# Reading the interface of a minibinder for CysO-cysteine peptidase

The target was a CysO-cysteine peptidase from Bacillota, and the sequence used may represent one domain of it. Its site combined a helix bearing hydrophobic and positively charged side chains with neighbouring loops.

Target sequence: MTIRLTLAHYQEILAHALSVYPVEACGLLAGTRETNCARVRRVYPMTNVDRSPQHFTLDPKEQFTVLKDVRKNSYRLLGNFHSHPSTSARPSEEDKRLALDKEMSYLILSLADKTQPVLKCFSFKHGLMLEETLLIEEQVLKRELLAPICTEAFRNPFTN

The 64-residue starting minibinder: MTQEEFDALEIGDRAWVLASKLDGDEDDPRYLATVKGKGETYVLFVEGDDIIQIDDAKYLEAVQ

Every structure and binding outcome described here came from computational prediction, and none was measured.

In the starting model, the binder's Ala19, Leu22, Asp23, Tyr31 and Ile52 gathered around Phe64 on the target helix. Binder Asp23 and Asp50 formed salt bridges with target Lys68 and Arg71, respectively, while binder Tyr42 and Ile51 reached a second stretch of the target, from Leu98 to Met104. Each round began from the running best, and mutations were carried forward only where stated.

## The binder's sheet and second helix

Round 1 changed Lys36 to Arg in the binder's second strand, where the lysine grazed target Leu100 and Asp101. Predicted binding was essentially unchanged, and the starting design remained the running best. The arginine did form a salt bridge with Asp101, but such a pair may barely repay the cost of drawing two charges away from water.

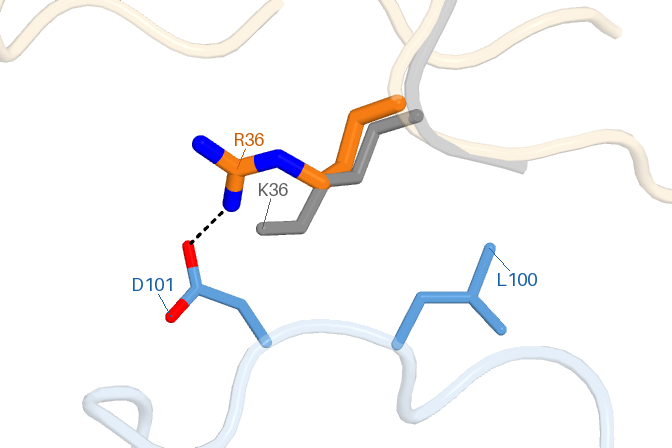
Lys36 to Arg is shown with target Leu100 and Asp101, with the old side chain in gray, the new one in orange and target residues in blue. Throughout, dashed lines are the polar contacts of just the one model drawn; the description keeps to bonds found in a majority of the models.

In round 2, the mutation was Ala19 to Leu, at a second-helix position that rested against target Phe64. The variant underperformed badly in silico. It could not be placed reliably on the target, suggesting that the space beside the ring accommodated a methyl group but not a branched side chain.

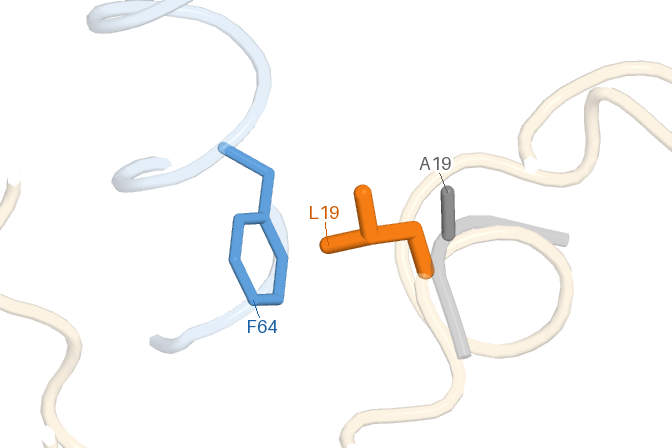
Ala19 to Leu is shown beside target Phe64.

Round 3 took Leu44 to Ala in the third strand, where the leucine had no consistent contact with the target. This was predicted to improve binding, and the variant became the running best. Ala44 only brushed target Leu100, but binder Asp28 gained a salt bridge to target Lys68, and binder Thr41 a hydrogen bond to target Thr57. Removing bulk may have let the whole binder settle differently.

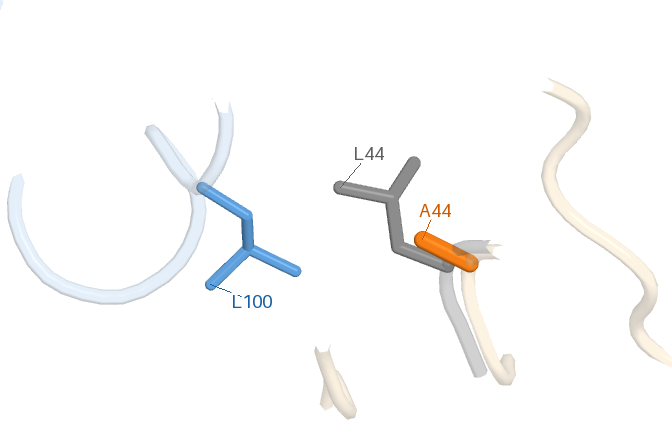
Leu44 to Ala is shown with target Leu100.

## The fourth strand and the binder's loops

Round 4 changed Gln53 to Glu, at a fourth-strand residue joined to target Gln63 by a backbone hydrogen bond. The result was a large predicted loss, with no dependable bound arrangement. Because the two side chains are nearly the same shape, the likely problem was a negative charge in a partly enclosed position.

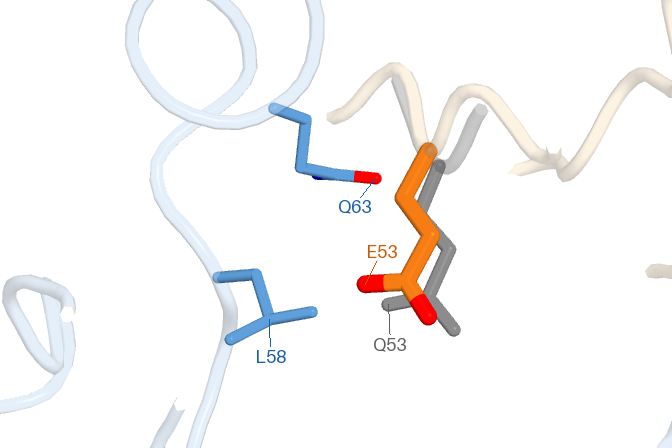
Gln53 to Glu is shown with target Leu58 and Gln63, with the variant laid onto the earlier design's pose.

Round 5 combined two loop mutations, Gly39 to Ser and Asp55 to Asn. The glycine had skimmed target Leu98, and the aspartate had lain against target Pro60. The pair outperformed the running best in silico, and both were kept.

Ser39 now packed against Leu98, while Asn55 stayed on Pro60. Binder Lys36 met target Leu100, binder Tyr42 met target Thr57, and binder Asp49 formed a salt bridge with target Arg76. A close approach between binder Glu40 and target Glu94 also disappeared. Closer packing and less charge repulsion plausibly helped, though neither mutation could be credited alone.

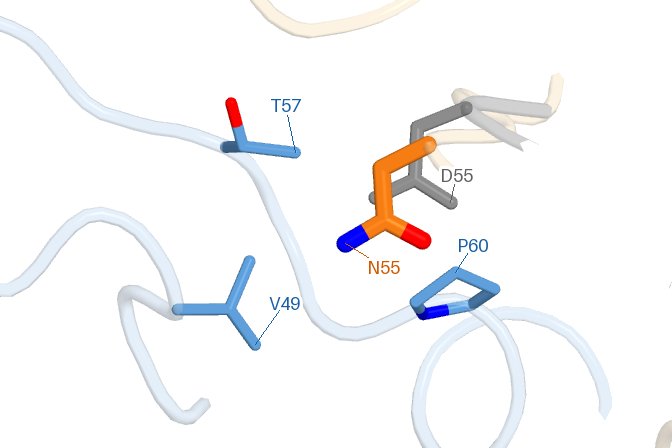
Asp55 to Asn is shown with target Val49, Thr57 and Pro60.

## Around the target's Gln63 and Phe64

Round 6 paired Leu22 to Trp in the second helix with Glu47 to Ser in the third strand. The leucine had contacted target Pro60 and Phe64, while the glutamate just reached target Arg71. This variant was a far poorer predicted binder and had no convincing placement. The large indole may have crowded the target helix, although losing an acid near Arg71 could also have mattered.

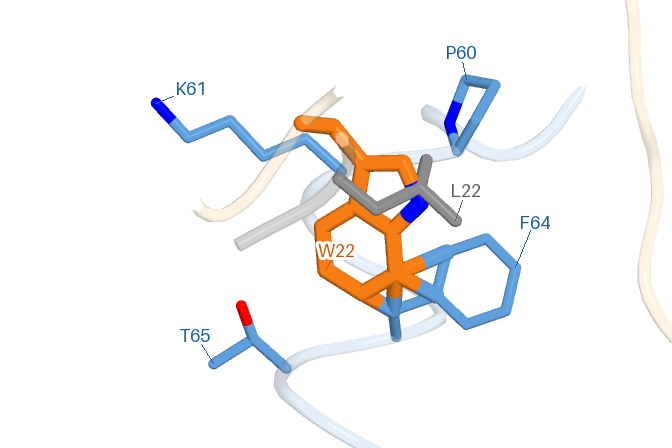
Leu22 to Trp is shown with target Pro60, Lys61, Phe64 and Thr65.

In round 7, the mutations were Ser39 to Asp and Ile52 to Glu. The serine had sat against target Leu98, and the fourth-strand isoleucine against target Gln63 and Phe64. Together they were predicted to impair binding severely, and no reliable complex emerged. Each put a charge beside a hydrophobic side chain, so either could have been responsible.

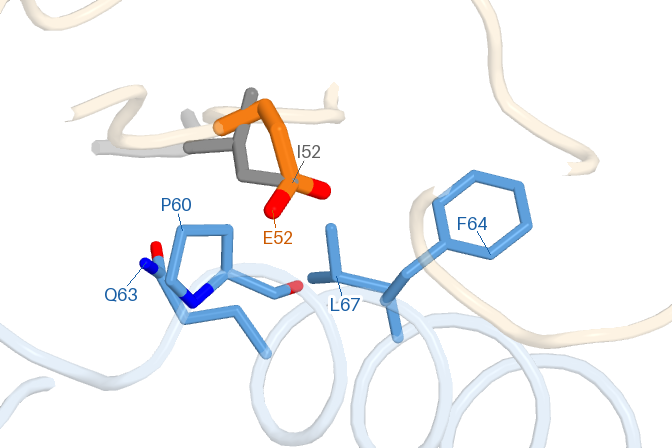
Ile52 to Glu is overlaid on the earlier design's pose, with target Pro60, Gln63, Phe64 and Leu67.

Round 8 changed Tyr31 to Phe, removing the hydroxyl from a second-strand ring that touched target Phe64. A predicted gain made this the running best. Phe31 kept the aromatic contact, and target Lys102 gained packing from binder Val46 and Ile51 and a backbone hydrogen bond from binder Gly48. A less polar ring probably suited the hydrophobic cluster, though its link to the Lys102 contacts was unclear.

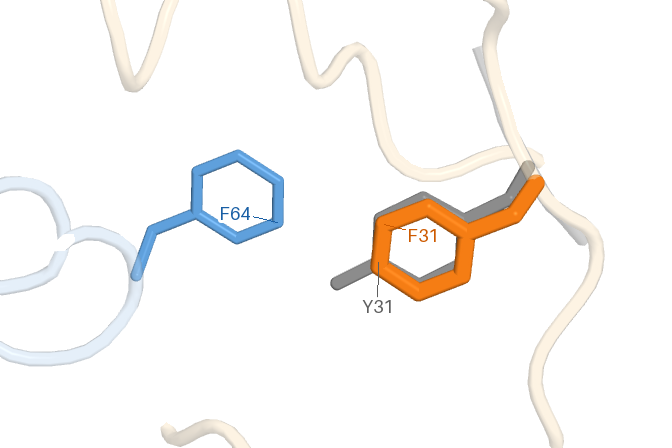
Tyr31 to Phe is shown against target Phe64.

Round 9 tried Gln53 to His. By then the glutamine packed against target Leu58 and Gln63, besides making its backbone hydrogen bond. The variant underperformed in silico. Histidine preserved both interactions with Gln63 but lost Leu58, and the contacts with target Lys102 gave way to one between binder Lys36 and target Leu100. Taken with the glutamate result, this suggested a preference for a side chain both neutral and flexible.

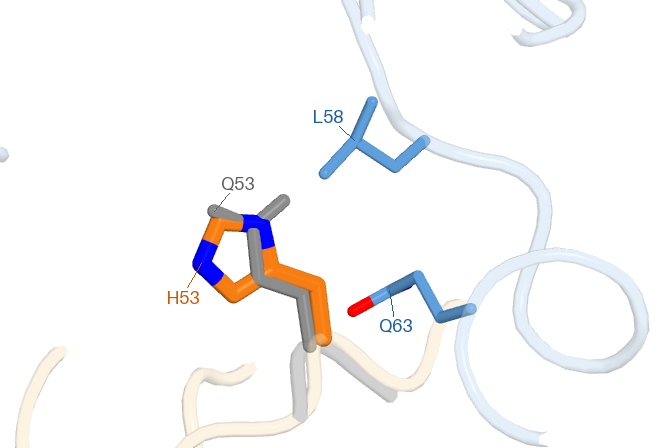
Gln53 to His is shown with target Leu58 and Gln63.

## The rim of the interface

In round 10, the mutation was Lys21 to Phe, at a second-helix position in glancing contact with target Lys61. It produced a poorer predicted binder. The ring likewise hardly reached Lys61. Binder Lys36 met target Leu100, binder Thr41 met target Asp50, and binder Gln53 hydrogen-bonded to the backbone of target Leu58, but the target Lys102 contacts vanished. The ring apparently found little surface to bury, and why distant contacts shifted was not evident.

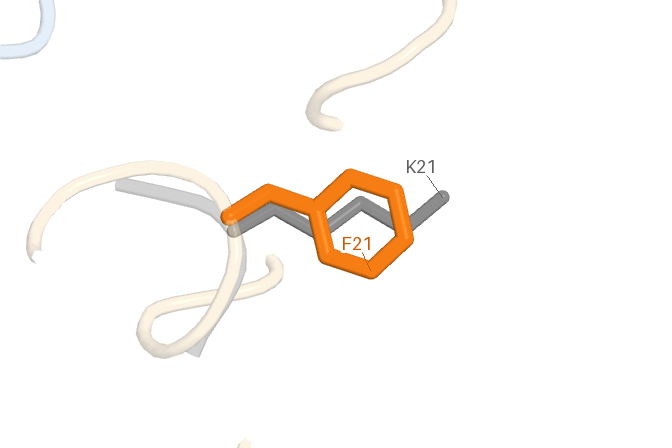
Lys21 to Phe is shown with no target residue near enough to draw.

Round 11 changed Ala57 to Val, at a loop position with no lasting target contact. The predicted loss was large. Valine made no steady contact either, yet binder Lys38 lost its backbone hydrogen bond to target Arg97, and binder Val46 and Gly48 let go of target Lys102. Local contacts did not explain this, though the branched side chain may have disturbed the binder's own shape.

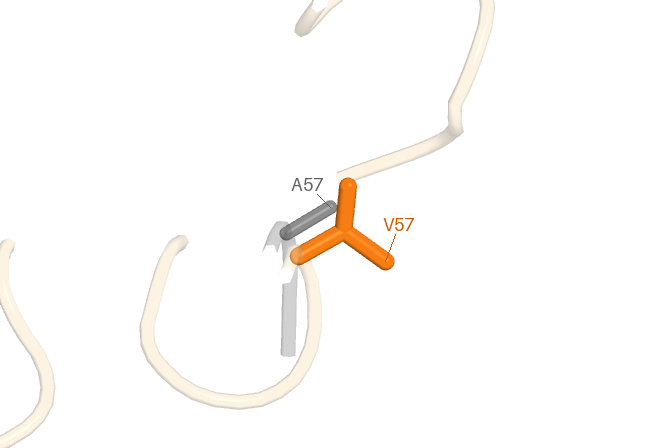
Ala57 to Val is shown with no target residue within drawing range.

## The second helix and the loops

Round 12 took Asp23 to Trp, replacing a helix residue that touched target Phe64 and formed a salt bridge with target Lys68. The variant greatly underperformed in silico, and its position on the target was uncertain. Tryptophan removed the charge pairing and probably added more bulk than would fit.

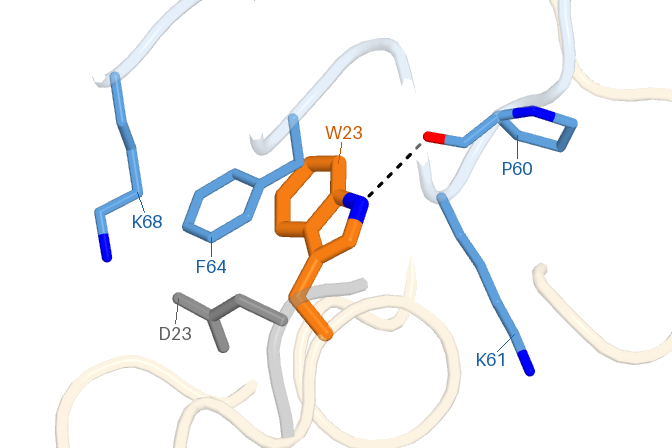
Asp23 to Trp is shown with target Pro60, Lys61, Phe64 and Lys68.

Round 13 changed Asp23 to Gln, starting from the same contacts with target Phe64 and Lys68. This was predicted to impair binding, though less than tryptophan had. Glutamine packed against both residues but made no salt bridge. Binder Lys36 gained target Leu100 and binder Thr41 gained packing and a hydrogen bond with target Asp50, while the target Lys102 contacts were lost. Both substitutions pointed to the value of a negative charge here.

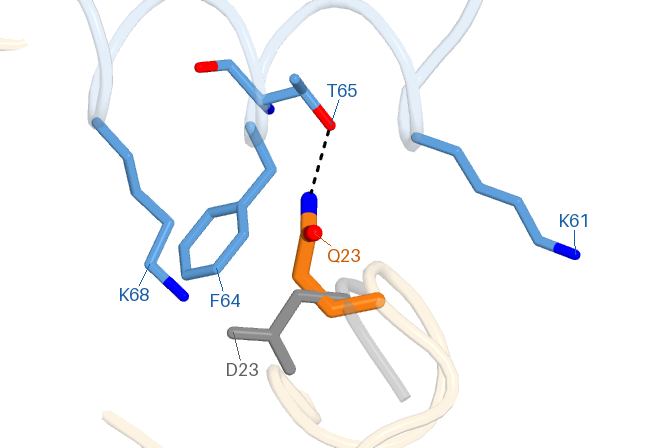
Asp23 to Gln is shown with target Lys61, Phe64, Thr65 and Lys68.

Round 14 combined Ala19 to Phe with Gly48 to Tyr. The alanine had faced target Phe64, and the loop glycine had made a backbone hydrogen bond to target Lys102. A large predicted loss followed, with no trustworthy model of the complex. Crowding at position 19 would agree with the leucine result, but tyrosine might also have distorted a turn that relied on glycine.

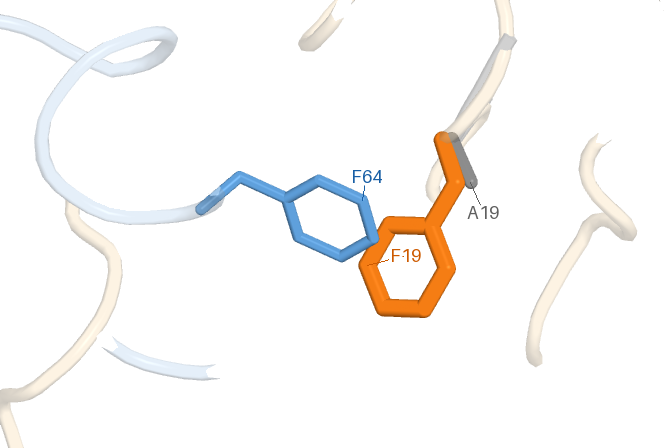
Ala19 to Phe is superimposed on the earlier design's pose, beside target Phe64.

In round 15, Ser39 to Val accompanied Ile54 to Glu. The serine had packed against target Leu98, and the fourth-strand isoleucine had lightly touched target Pro60. The variant was a much poorer predicted binder and lacked a well-defined placement. Valine may have strained its loop, or glutamate may have disrupted hydrophobic packing, and the two effects could not be separated.

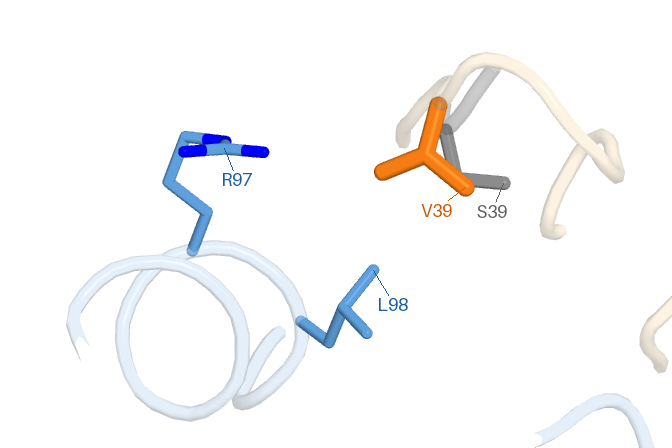
Ser39 to Val is shown with target Arg97 and Leu98.

Round 16 changed Asn55 to Gln, lengthening by one methylene a loop side chain that rested on target Pro60. It underperformed the running best in silico. The Pro60 contact survived, and binder Glu47 gained a salt bridge to target Arg71. However, binder Lys38, Ser39 and Thr41 lost their respective contacts with target Arg97, Leu98 and Thr57. The longer amide may have nudged that segment away.

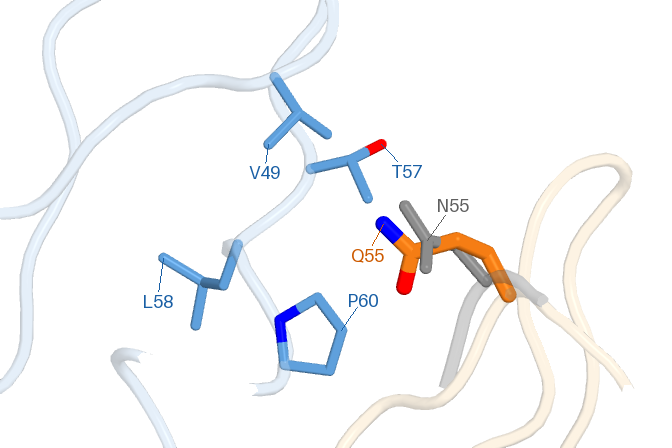
Asn55 to Gln is shown with target Val49, Thr57, Leu58 and Pro60.

## The interface as a whole

The best design overall came from round 8 and carried Tyr31 to Phe, Gly39 to Ser, Leu44 to Ala and Asp55 to Asn. It was a far better predicted binder than the start.

Final sequence: MTQEEFDALEIGDRAWVLASKLDGDEDDPRFLATVKGKSETYVAFVEGDDIIQINDAKYLEAVQ

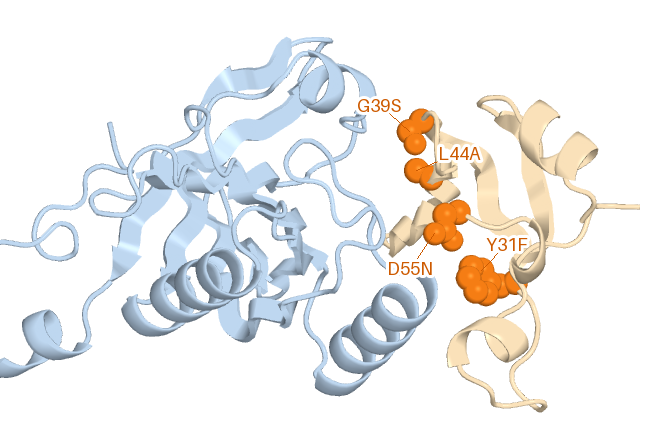
The whole final complex is shown with the target in pale blue, the binder in pale orange and side chains that differ from the start as orange spheres.

The predictions favored a close hydrophobic fit around target Phe64, built from the binder's small Ala19, aliphatic Leu22 and Ile52, and aromatic Phe31. Acids bordered this patch, with binder Asp23 and Asp28 meeting target Lys68, binder Asp50 meeting target Arg71, and binder Asp49 meeting target Arg76. Neutral amides of suitable length, binder Gln53 and Asn55, faced target Gln63 and Pro60.

Along target Arg97 to Met104, the favored design used small residues at binder positions 39 and 44, hydrophobic packing from Val46 and Ile51, and backbone hydrogen bonds from Lys38 and Gly48.

The predictions argued against bulk at binder positions 19 and 57, an aromatic ring at 21, losing the acid at 23, replacing Gln53 with Glu or His, and lengthening Asn55. Large rings at 22 and 48, valine at 39, and acids at 39, 52 and 54 also looked unfavorable, although that evidence came only from paired mutations.